The starting design is a nanobody aimed at an AlpA family phage regulatory protein from Vibrio. It sits against one of the target's helices, gripping it with CDR2 and CDR3 while framework residues meet the loop that follows. All structures and outcomes here are computed predictions, and none comes from an assay.

Target sequence: MKLITLLQVKNLTGLSKTSIYKLMRNGCFPLNIKVGSRSSRWVENEVIEWSRIERLLSNFPEITSTQKRVNWGSVKRVFIS

Starting nanobody: QVQLVESGGGLVQAGGSLRLSCAASESTFSTYAMGWFRQAPGPEREFVATIASSGSFSYYRNSVKGRFTISRDNAKNTVYLQMNNMKPEDTAVYYCAAFEFSPGSLDVKRIYWGQGTQVTVSS

Co-folded model of the target and the binder:
Amino acid sequence: MKLITLLQVKNLTGLSKTSIYKLMRNGCFPLNIKVGSRSSRWVENEVIEWSRIERLLSNFPEITSTQKRVNWGSVKRVFIS
Amino acid sequence: QVQLVESGGGLVQAGGSLRLSCAASESTFSTYAMGWFRQAPGPEREFVATIASSGSFSYYRNSVKGRFTISRDNAKNTVYLQMNNMKPEDTAVYYCAAFEFSPGSLDVKRIYWGQGTQVTVSS
Repeated sequence: MKLITLLQVKNLTGLSKTSIYKLMRNGCFPLNIKVGSRSSRWVENEVIEWSRIERLLSNFPEITSTQKRVNWGSVKRVFIS
Repeated sequence: QVQLVESGGGLVQAGGSLRLSCAASESTFSTYAMGWFRQAPGPEREFVATIASSGSFSYYRNSVKGRFTISRDNAKNTVYLQMNNMKPEDTAVYYCAAFEFSPGSLDVKRIYWGQGTQVTVSS
């Protein structure tokens, strides 16, 4: 499991910090993980998966916001590679 | 190279439920995002639902949101579509799809399709 910074998330997704956190609050983006006392990280594969599906679905205009089917807070994570 | 086999189609009354299954031939199933598409007489094949390779999130066509649920069991190399409160307009051939992405890329390299399973909703 590889953990990435907010800057790396922004570079991967093209989203602003504000957009990332807005999507997270709405259950529409992978949740971050605190590392140590003050550092926030994201699981790289989760962000890649999210980005791949969003790009794929950009060609289907009939799709609406449906990410609420997935509760990101309950997603099991494995911290060993 | 993935082979996909759909099952579970059939005739159902309006308001009823049906569960589709799509079995994949390979252990690499866990690396593919999966989806369901459908094709009714006349209309083009339309997107129904997709689920990330990890199963962490899913997307739905607006007209099926709240009625259909896509899920996957990576241990069984199987994706499912639970269809509740079915309507006559859900009548179609349903196709399972697997999306292969280019290494290191956000772009789809290839889409693998199953042969389809007929779903018919009668009033």

Numbering runs sequentially along each chain rather than following an antibody scheme. Every mutation is in the binder, and each mutant is built on and compared with the running best.

## Mutant 1: F101Y

Problem: F101 in CDR3 rests against target R52. What does adding a hydroxyl with F101Y do?

Solution: The ranking is essentially unchanged, and the starting design stays the running best. Tyrosine keeps the R52 contact, so the shared ring seems to be what matters.

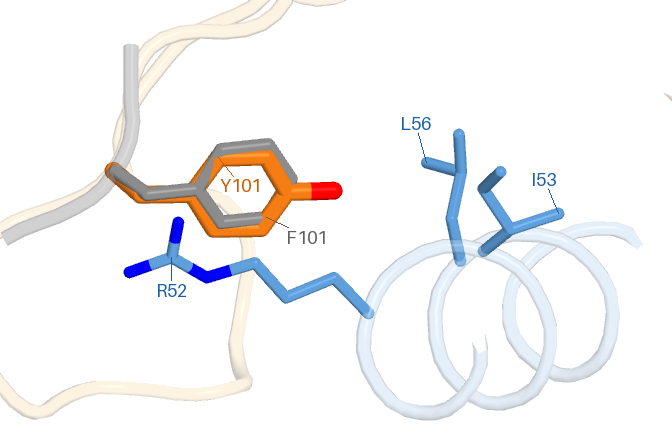
F101Y beside target R52, I53 and L56, with the old side chain gray, the new one orange and target residues blue. Here and below, any dashes link polar atoms that lie close in one sampled model; the discussion ignores those that don't recur across predictions.

## Mutant 2: T50S and S53W

Problem: In CDR2, T50 touches target L57 and S53 hydrogen-bonds to target E49. How do T50S and S53W fare together?

Solution: The mutant ranks lower, with no reliable pose. Losing a methyl beside the leucine or crowding the glutamate could each be responsible.

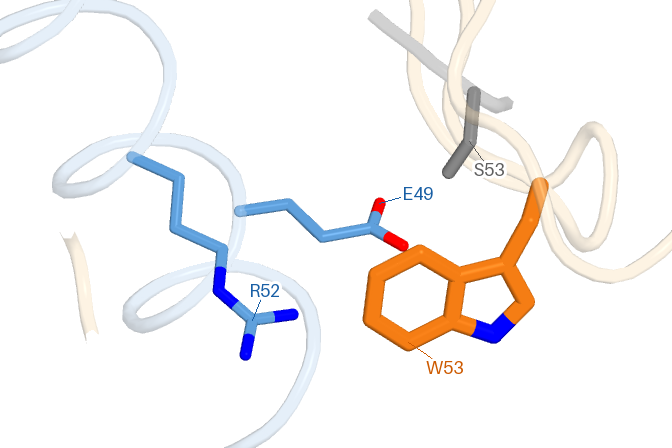
S53W near target E49 and R52.

## Mutant 3: S53R and L106R

Problem: Binder S53 bonds to target E49, while L106 in CDR3 lies against target S51, R52 and R55. What happens with S53R and L106R?

Solution: The calculation favors the pair, which becomes the running best. R53 forms a salt bridge with E49. The pose shifts, bringing binder A33 onto target I53 and binder F57 onto target C28 and F29, while binder Y59 loses a hydrogen bond to target E54. R106 puts a positive charge near R55, so the salt bridge is the likelier benefit, though neither mutation is tested alone.

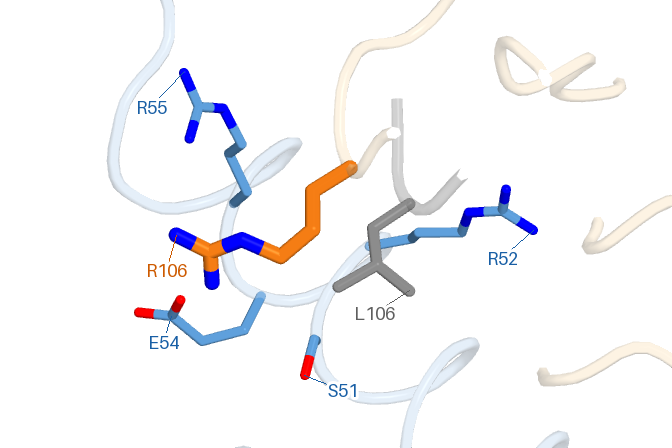
L106R among target S51, R52, E54 and R55, with the old binder overlaid on the new pose.

## Mutant 4: F57V and R110E

Problem: F57 in CDR2 nestles among target C28, F29, P30, E49, W50 and I53, whereas R110 in CDR3 has no lasting contact. What follows from F57V and R110E?

Solution: The modelled interaction gets much weaker, and no dependable pose emerges. Valine probably cannot fill the ring's space, although the charge reversal may contribute.

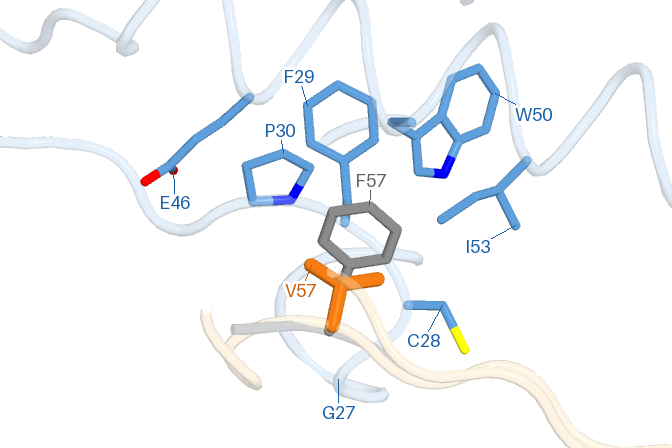
F57V overlaid on the earlier pose, near target C28, F29, P30 and W50.

## Mutant 5: T50R

Problem: Binder T50 sits against target L57. How does T50R do there?

Solution: It ranks far lower, and its placement is uncertain. A long, charged side chain likely fits poorly in this snug, nonpolar spot.

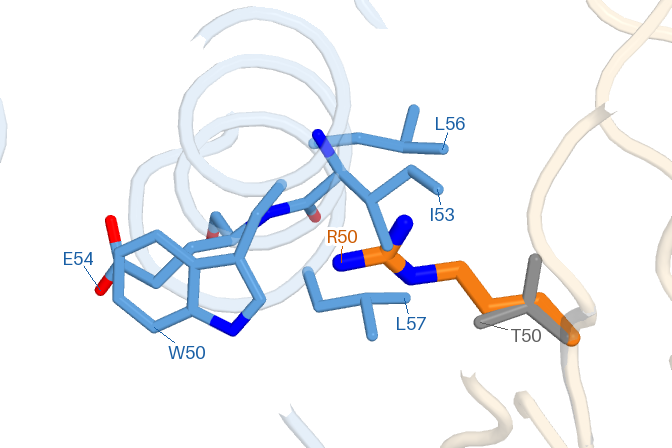
T50R overlaid on the earlier pose, near target I53, L56 and L57.

## Mutant 6: F57Q and S105D

Problem: Binder F57 fills the patch around target P30 and W50, and S105 in CDR3 has a backbone hydrogen bond to target R52. What do F57Q and S105D bring?

Solution: The calculation strongly disfavors them and finds no convincing pose. Glutamine seems a poor match for a largely hydrophobic patch, but the aspartate's share is unknown.

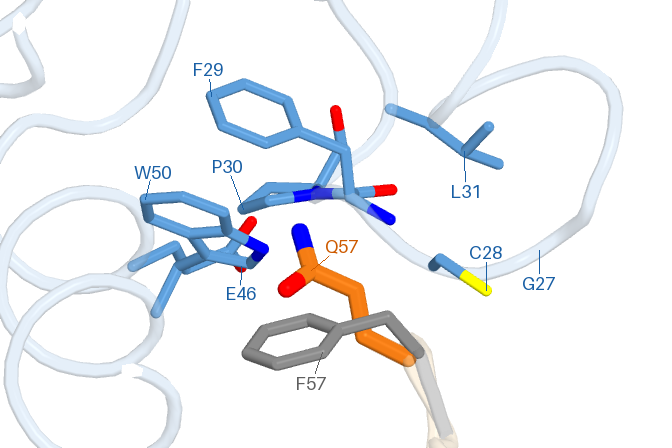
F57Q overlaid on the earlier pose, near target F29, P30 and W50.

## Mutant 7: S58D

Problem: S58 in CDR2 shares a backbone-to-backbone hydrogen bond with target G27. Does S58D make a difference?

Solution: The mutant ranks far lower and lacks a trustworthy pose. A backbone bond alone does not explain this; perhaps the charge is unwelcome so close to the target's loop.

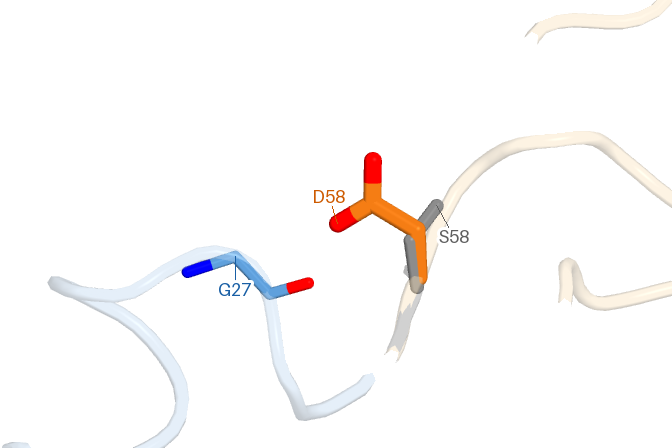
S58D overlaid on the earlier pose, beside target G27.

## Mutant 8: F57V and F101Q

Problem: Binder F57 covers the patch around target W50, and binder F101 leans on target R52. What comes of F57V with F101Q?

Solution: Predicted binding is much weaker, with the pose unresolved. Two aromatic contacts are removed at once, so their costs cannot be separated.

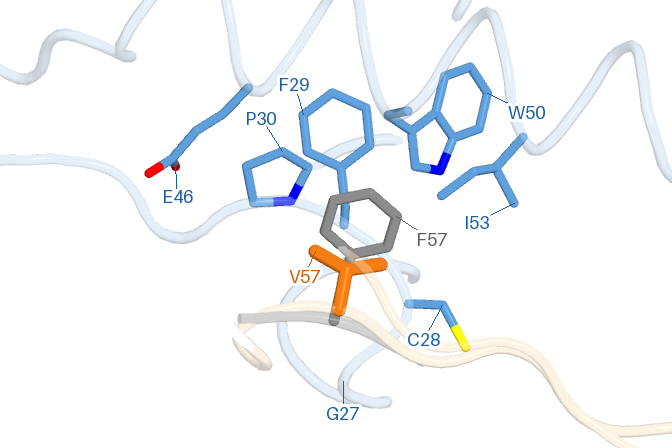
F57V overlaid on the earlier pose, near target P30, W50 and I53.

## Mutant 9: S58T and R106L

Problem: Binder S58 bonds to the backbone of target G27, and binder R106 lies along target S51, R52 and R55. Where do S58T and R106L land?

Solution: The mutant ranks higher and takes over as the running best. In a shifted pose, T58 keeps the G27 bond, and the restored leucine holds those three contacts and reaches target F79. Relief of repulsion with R55 is a plausible reason, though threonine may also help.

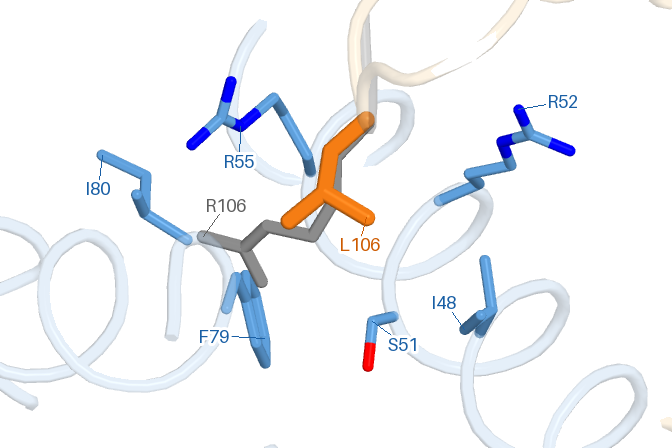
R106L near target S51, R52, R55 and F79, with the old binder overlaid on the new pose.

## Mutant 10: F57G and L106F

Problem: Binder F57 occupies the patch around target W50, and binder L106 spans target S51, R52, R55 and F79. What is the effect of F57G and L106F?

Solution: Both go in at a heavy cost: the mutant ranks far lower, without a credible pose. Glycine presumably leaves the patch empty, and the new ring at 106 cannot be judged separately.

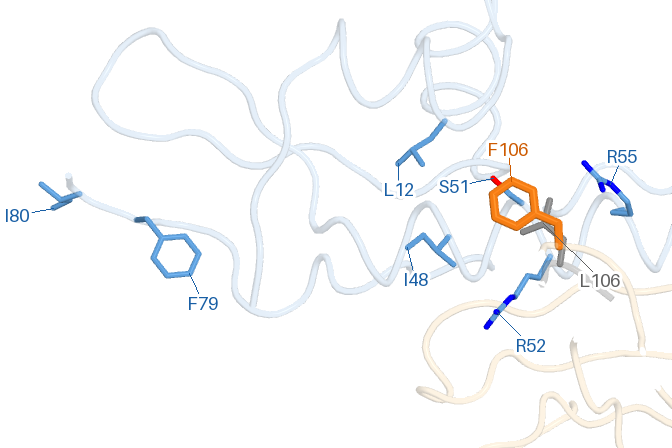
L106F near target S51, R52, R55 and F79.

## Mutant 11: S56Y and F57W

Problem: In CDR2, S56 only grazes target F29 and E46, next to F57 in its patch. How are the larger rings of S56Y and F57W received?

Solution: They are strongly disfavored by the calculation. Y56 reaches target V75 and the backbone of K76. W57 gains target W72 but loses C28, F29 and I53, and binder T58 lets go of target G27. The added bulk appears to push CDR2 out of its seat.

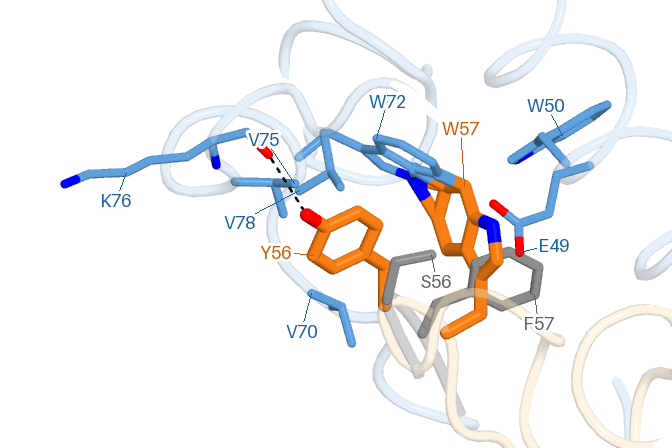
F57W and S56Y near target W50, W72, V75 and K76, with the old binder overlaid on the new pose.

## Mutant 12: A52G and R53S

Problem: A52 in CDR2 brushes target E49 and I53, while binder R53 makes the salt bridge to E49. What do A52G and R53S change?

Solution: The modelled interaction weakens sharply. G52 and S53 hardly meet the target, and binder F57 slips off target C28 and F29. Binder S54 picks up hydrogen bonds to E49, apparently too little to replace the salt bridge, though glycine's flexibility could also hurt.

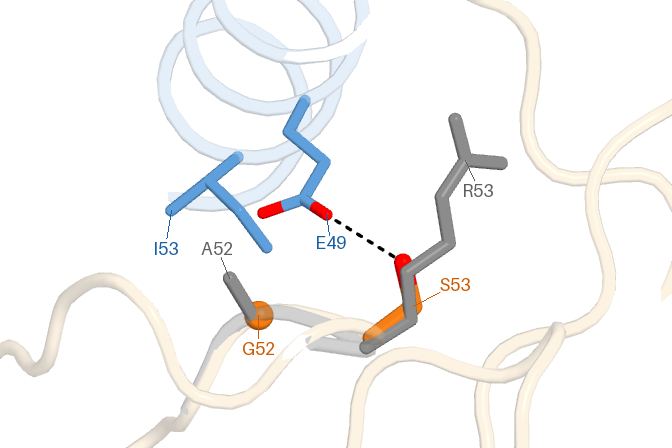
R53S and A52G near target E49 and I53, with the old binder overlaid on the new pose.

## Mutant 13: Y59F

Problem: Y59 in CDR2 touches target C28 and L57. What does removing its hydroxyl with Y59F do?

Solution: This mutant ranks higher and is the new running best. F59 keeps L57 and trades C28 for target W50, I53 and Q67. The hydroxyl had already lost its bond to target E54, and without it the ring probably settles better among nonpolar neighbors.

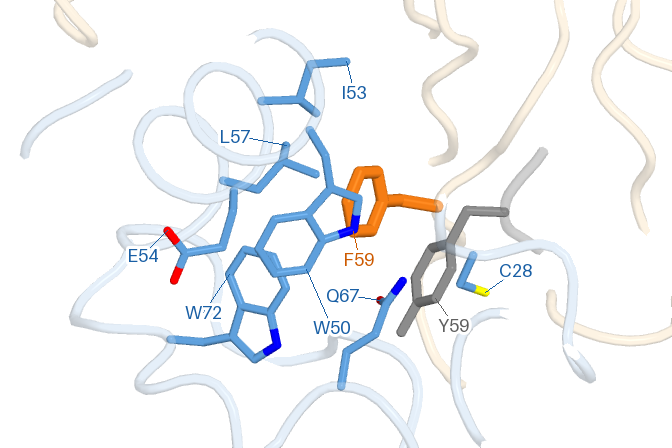
Y59F among target C28, W50, I53, L57 and Q67.

## Mutant 14: R53N and F59Y

Problem: Binder R53 pairs with target E49, and binder F59 contacts target W50, I53, L57 and Q67. How does R53N with F59Y compare?

Solution: It ranks far lower. N53 touches E49 without a salt bridge, and in the shifted pose Y59 keeps L57 but moves toward target K68 and W72. Restoring the hydroxyl undoes a known gain, and losing the charge likely adds to the cost.

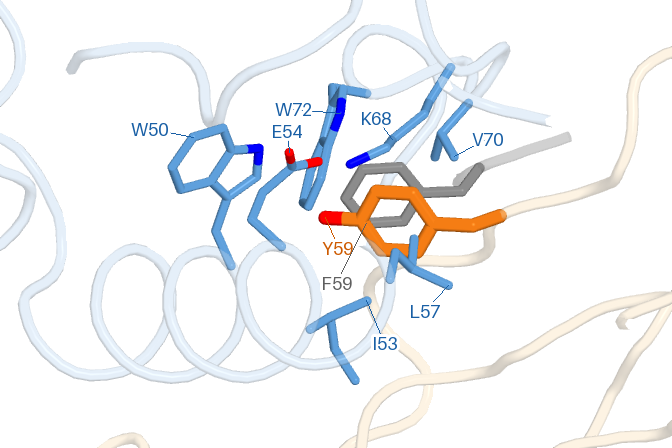
F59Y near target W50, L57, K68 and W72.

## Mutant 15: T58I and F99V

Problem: Binder T58 holds the backbone bond to target G27, and F99 in CDR3 rests on target L56. What results from T58I and F99V?

Solution: Predicted binding becomes much weaker. V99 still touches L56, but I58 has no stable contact, and binder A33 and T50 leave the target helix. Either mutation could be driving the shift.

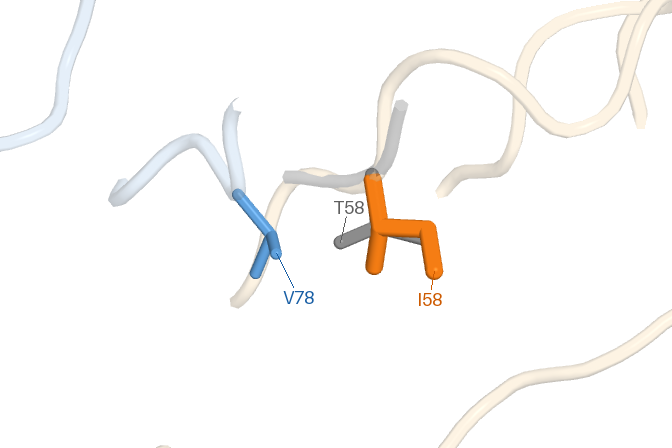
T58I with target V78, the old binder overlaid on the new pose.

## Mutant 16: A52P and F99W

Problem: Binder A52 lightly touches target E49 and I53, and binder F99 sits on target L56. What about A52P with F99W?

Solution: The calculation disfavors the pair. P52 presses on E49 and W99 keeps L56, yet binder A33 and T50 lose target I53 and L57. A stiffer loop or a larger ring may be lifting the binder off the helix.

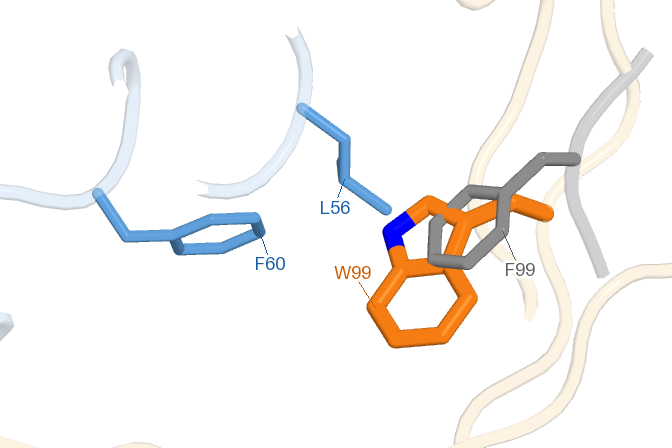
F99W near target L56 and F60.

## Mutant 17: A52E and R53I

Problem: Binder A52 skims target E49 and I53, and binder R53 bridges to E49. How do A52E and R53I perform?

Solution: The mutant ranks far lower. E52 puts a negative charge beside E49, binder I53 makes no lasting contact, and the pose moves. Swapping attraction for repulsion is the likely cause.

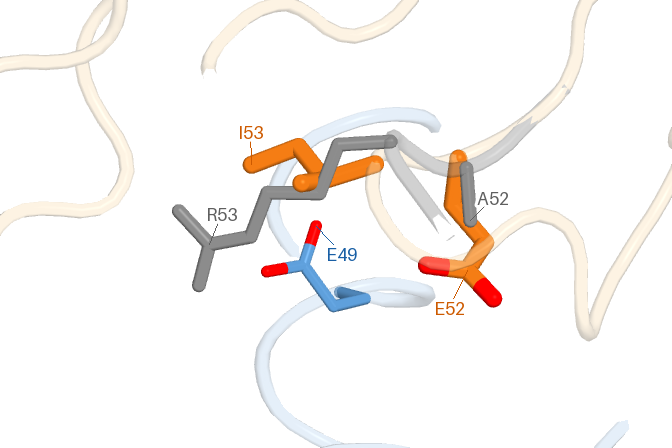
R53I and A52E near target E49, with the old binder overlaid on the new pose.

## Mutant 18: F101S

Problem: Binder F101 now lies against target R52 and I53. What does F101S do?

Solution: The modelled interaction gets far weaker. Serine keeps only R52, the pose shifts, and binder L106 loses target S51, R52 and R55. Since tyrosine was tolerated, a ring here seems to brace CDR3 against the helix.

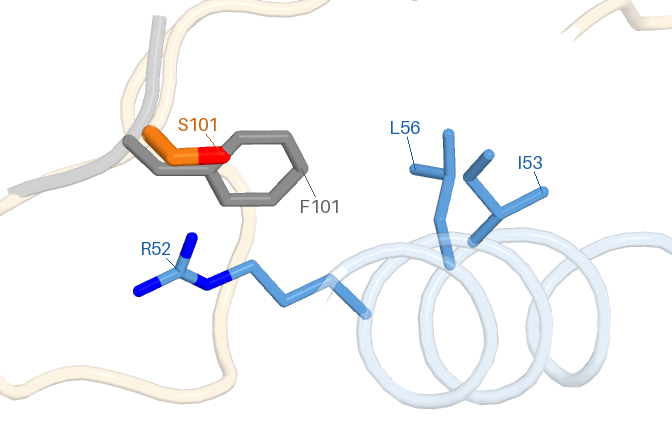
F101S near target R52, I53 and L56.

## What the target wants

The overall best is mutant 13, which carries S53R, S58T and Y59F. It ranks far above the start, with a confidently predicted interface.

Final nanobody: QVQLVESGGGLVQAGGSLRLSCAASESTFSTYAMGWFRQAPGPEREFVATIARSGSFTFYRNSVKGRFTISRDNAKNTVYLQMNNMKPEDTAVYYCAAFEFSPGSLDVKRIYWGQGTQVTVSS

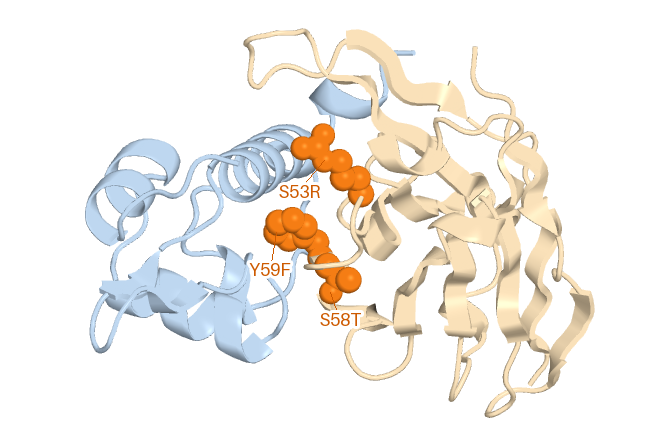
The final complex, with the target pale blue, the binder pale orange and the side chains that differ from the start as orange spheres.

The predictions favor hydrophobic cover for the target's helix, edged with matching charges. In CDR2, that means arginine at 53 for target E49, phenylalanine at 57 for the patch around target P30 and W50, and phenylalanine at 59 beside target I53 and L57. Every replacement of binder F57 ranks far lower, though always alongside another mutation. Compact, uncharged residues suit binder positions 50 and 58, the latter preserving the backbone bond to target G27.

In CDR3, the predictions favor an aromatic ring at 101 against target R52, with F99 and V108 on target L56 and, more tentatively, leucine at 106. The best design also keeps two salt bridges that no mutation probes, binder D107 to target R55 and binder R61 to target E62, plus framework F37 and F47 against target F60.

The calculations argue against arginine at binder position 50, aspartate at 58 and serine at 101. Paired mutations further suggest avoiding extra bulk at 56 and 57, and like charges next to target E49 or R55.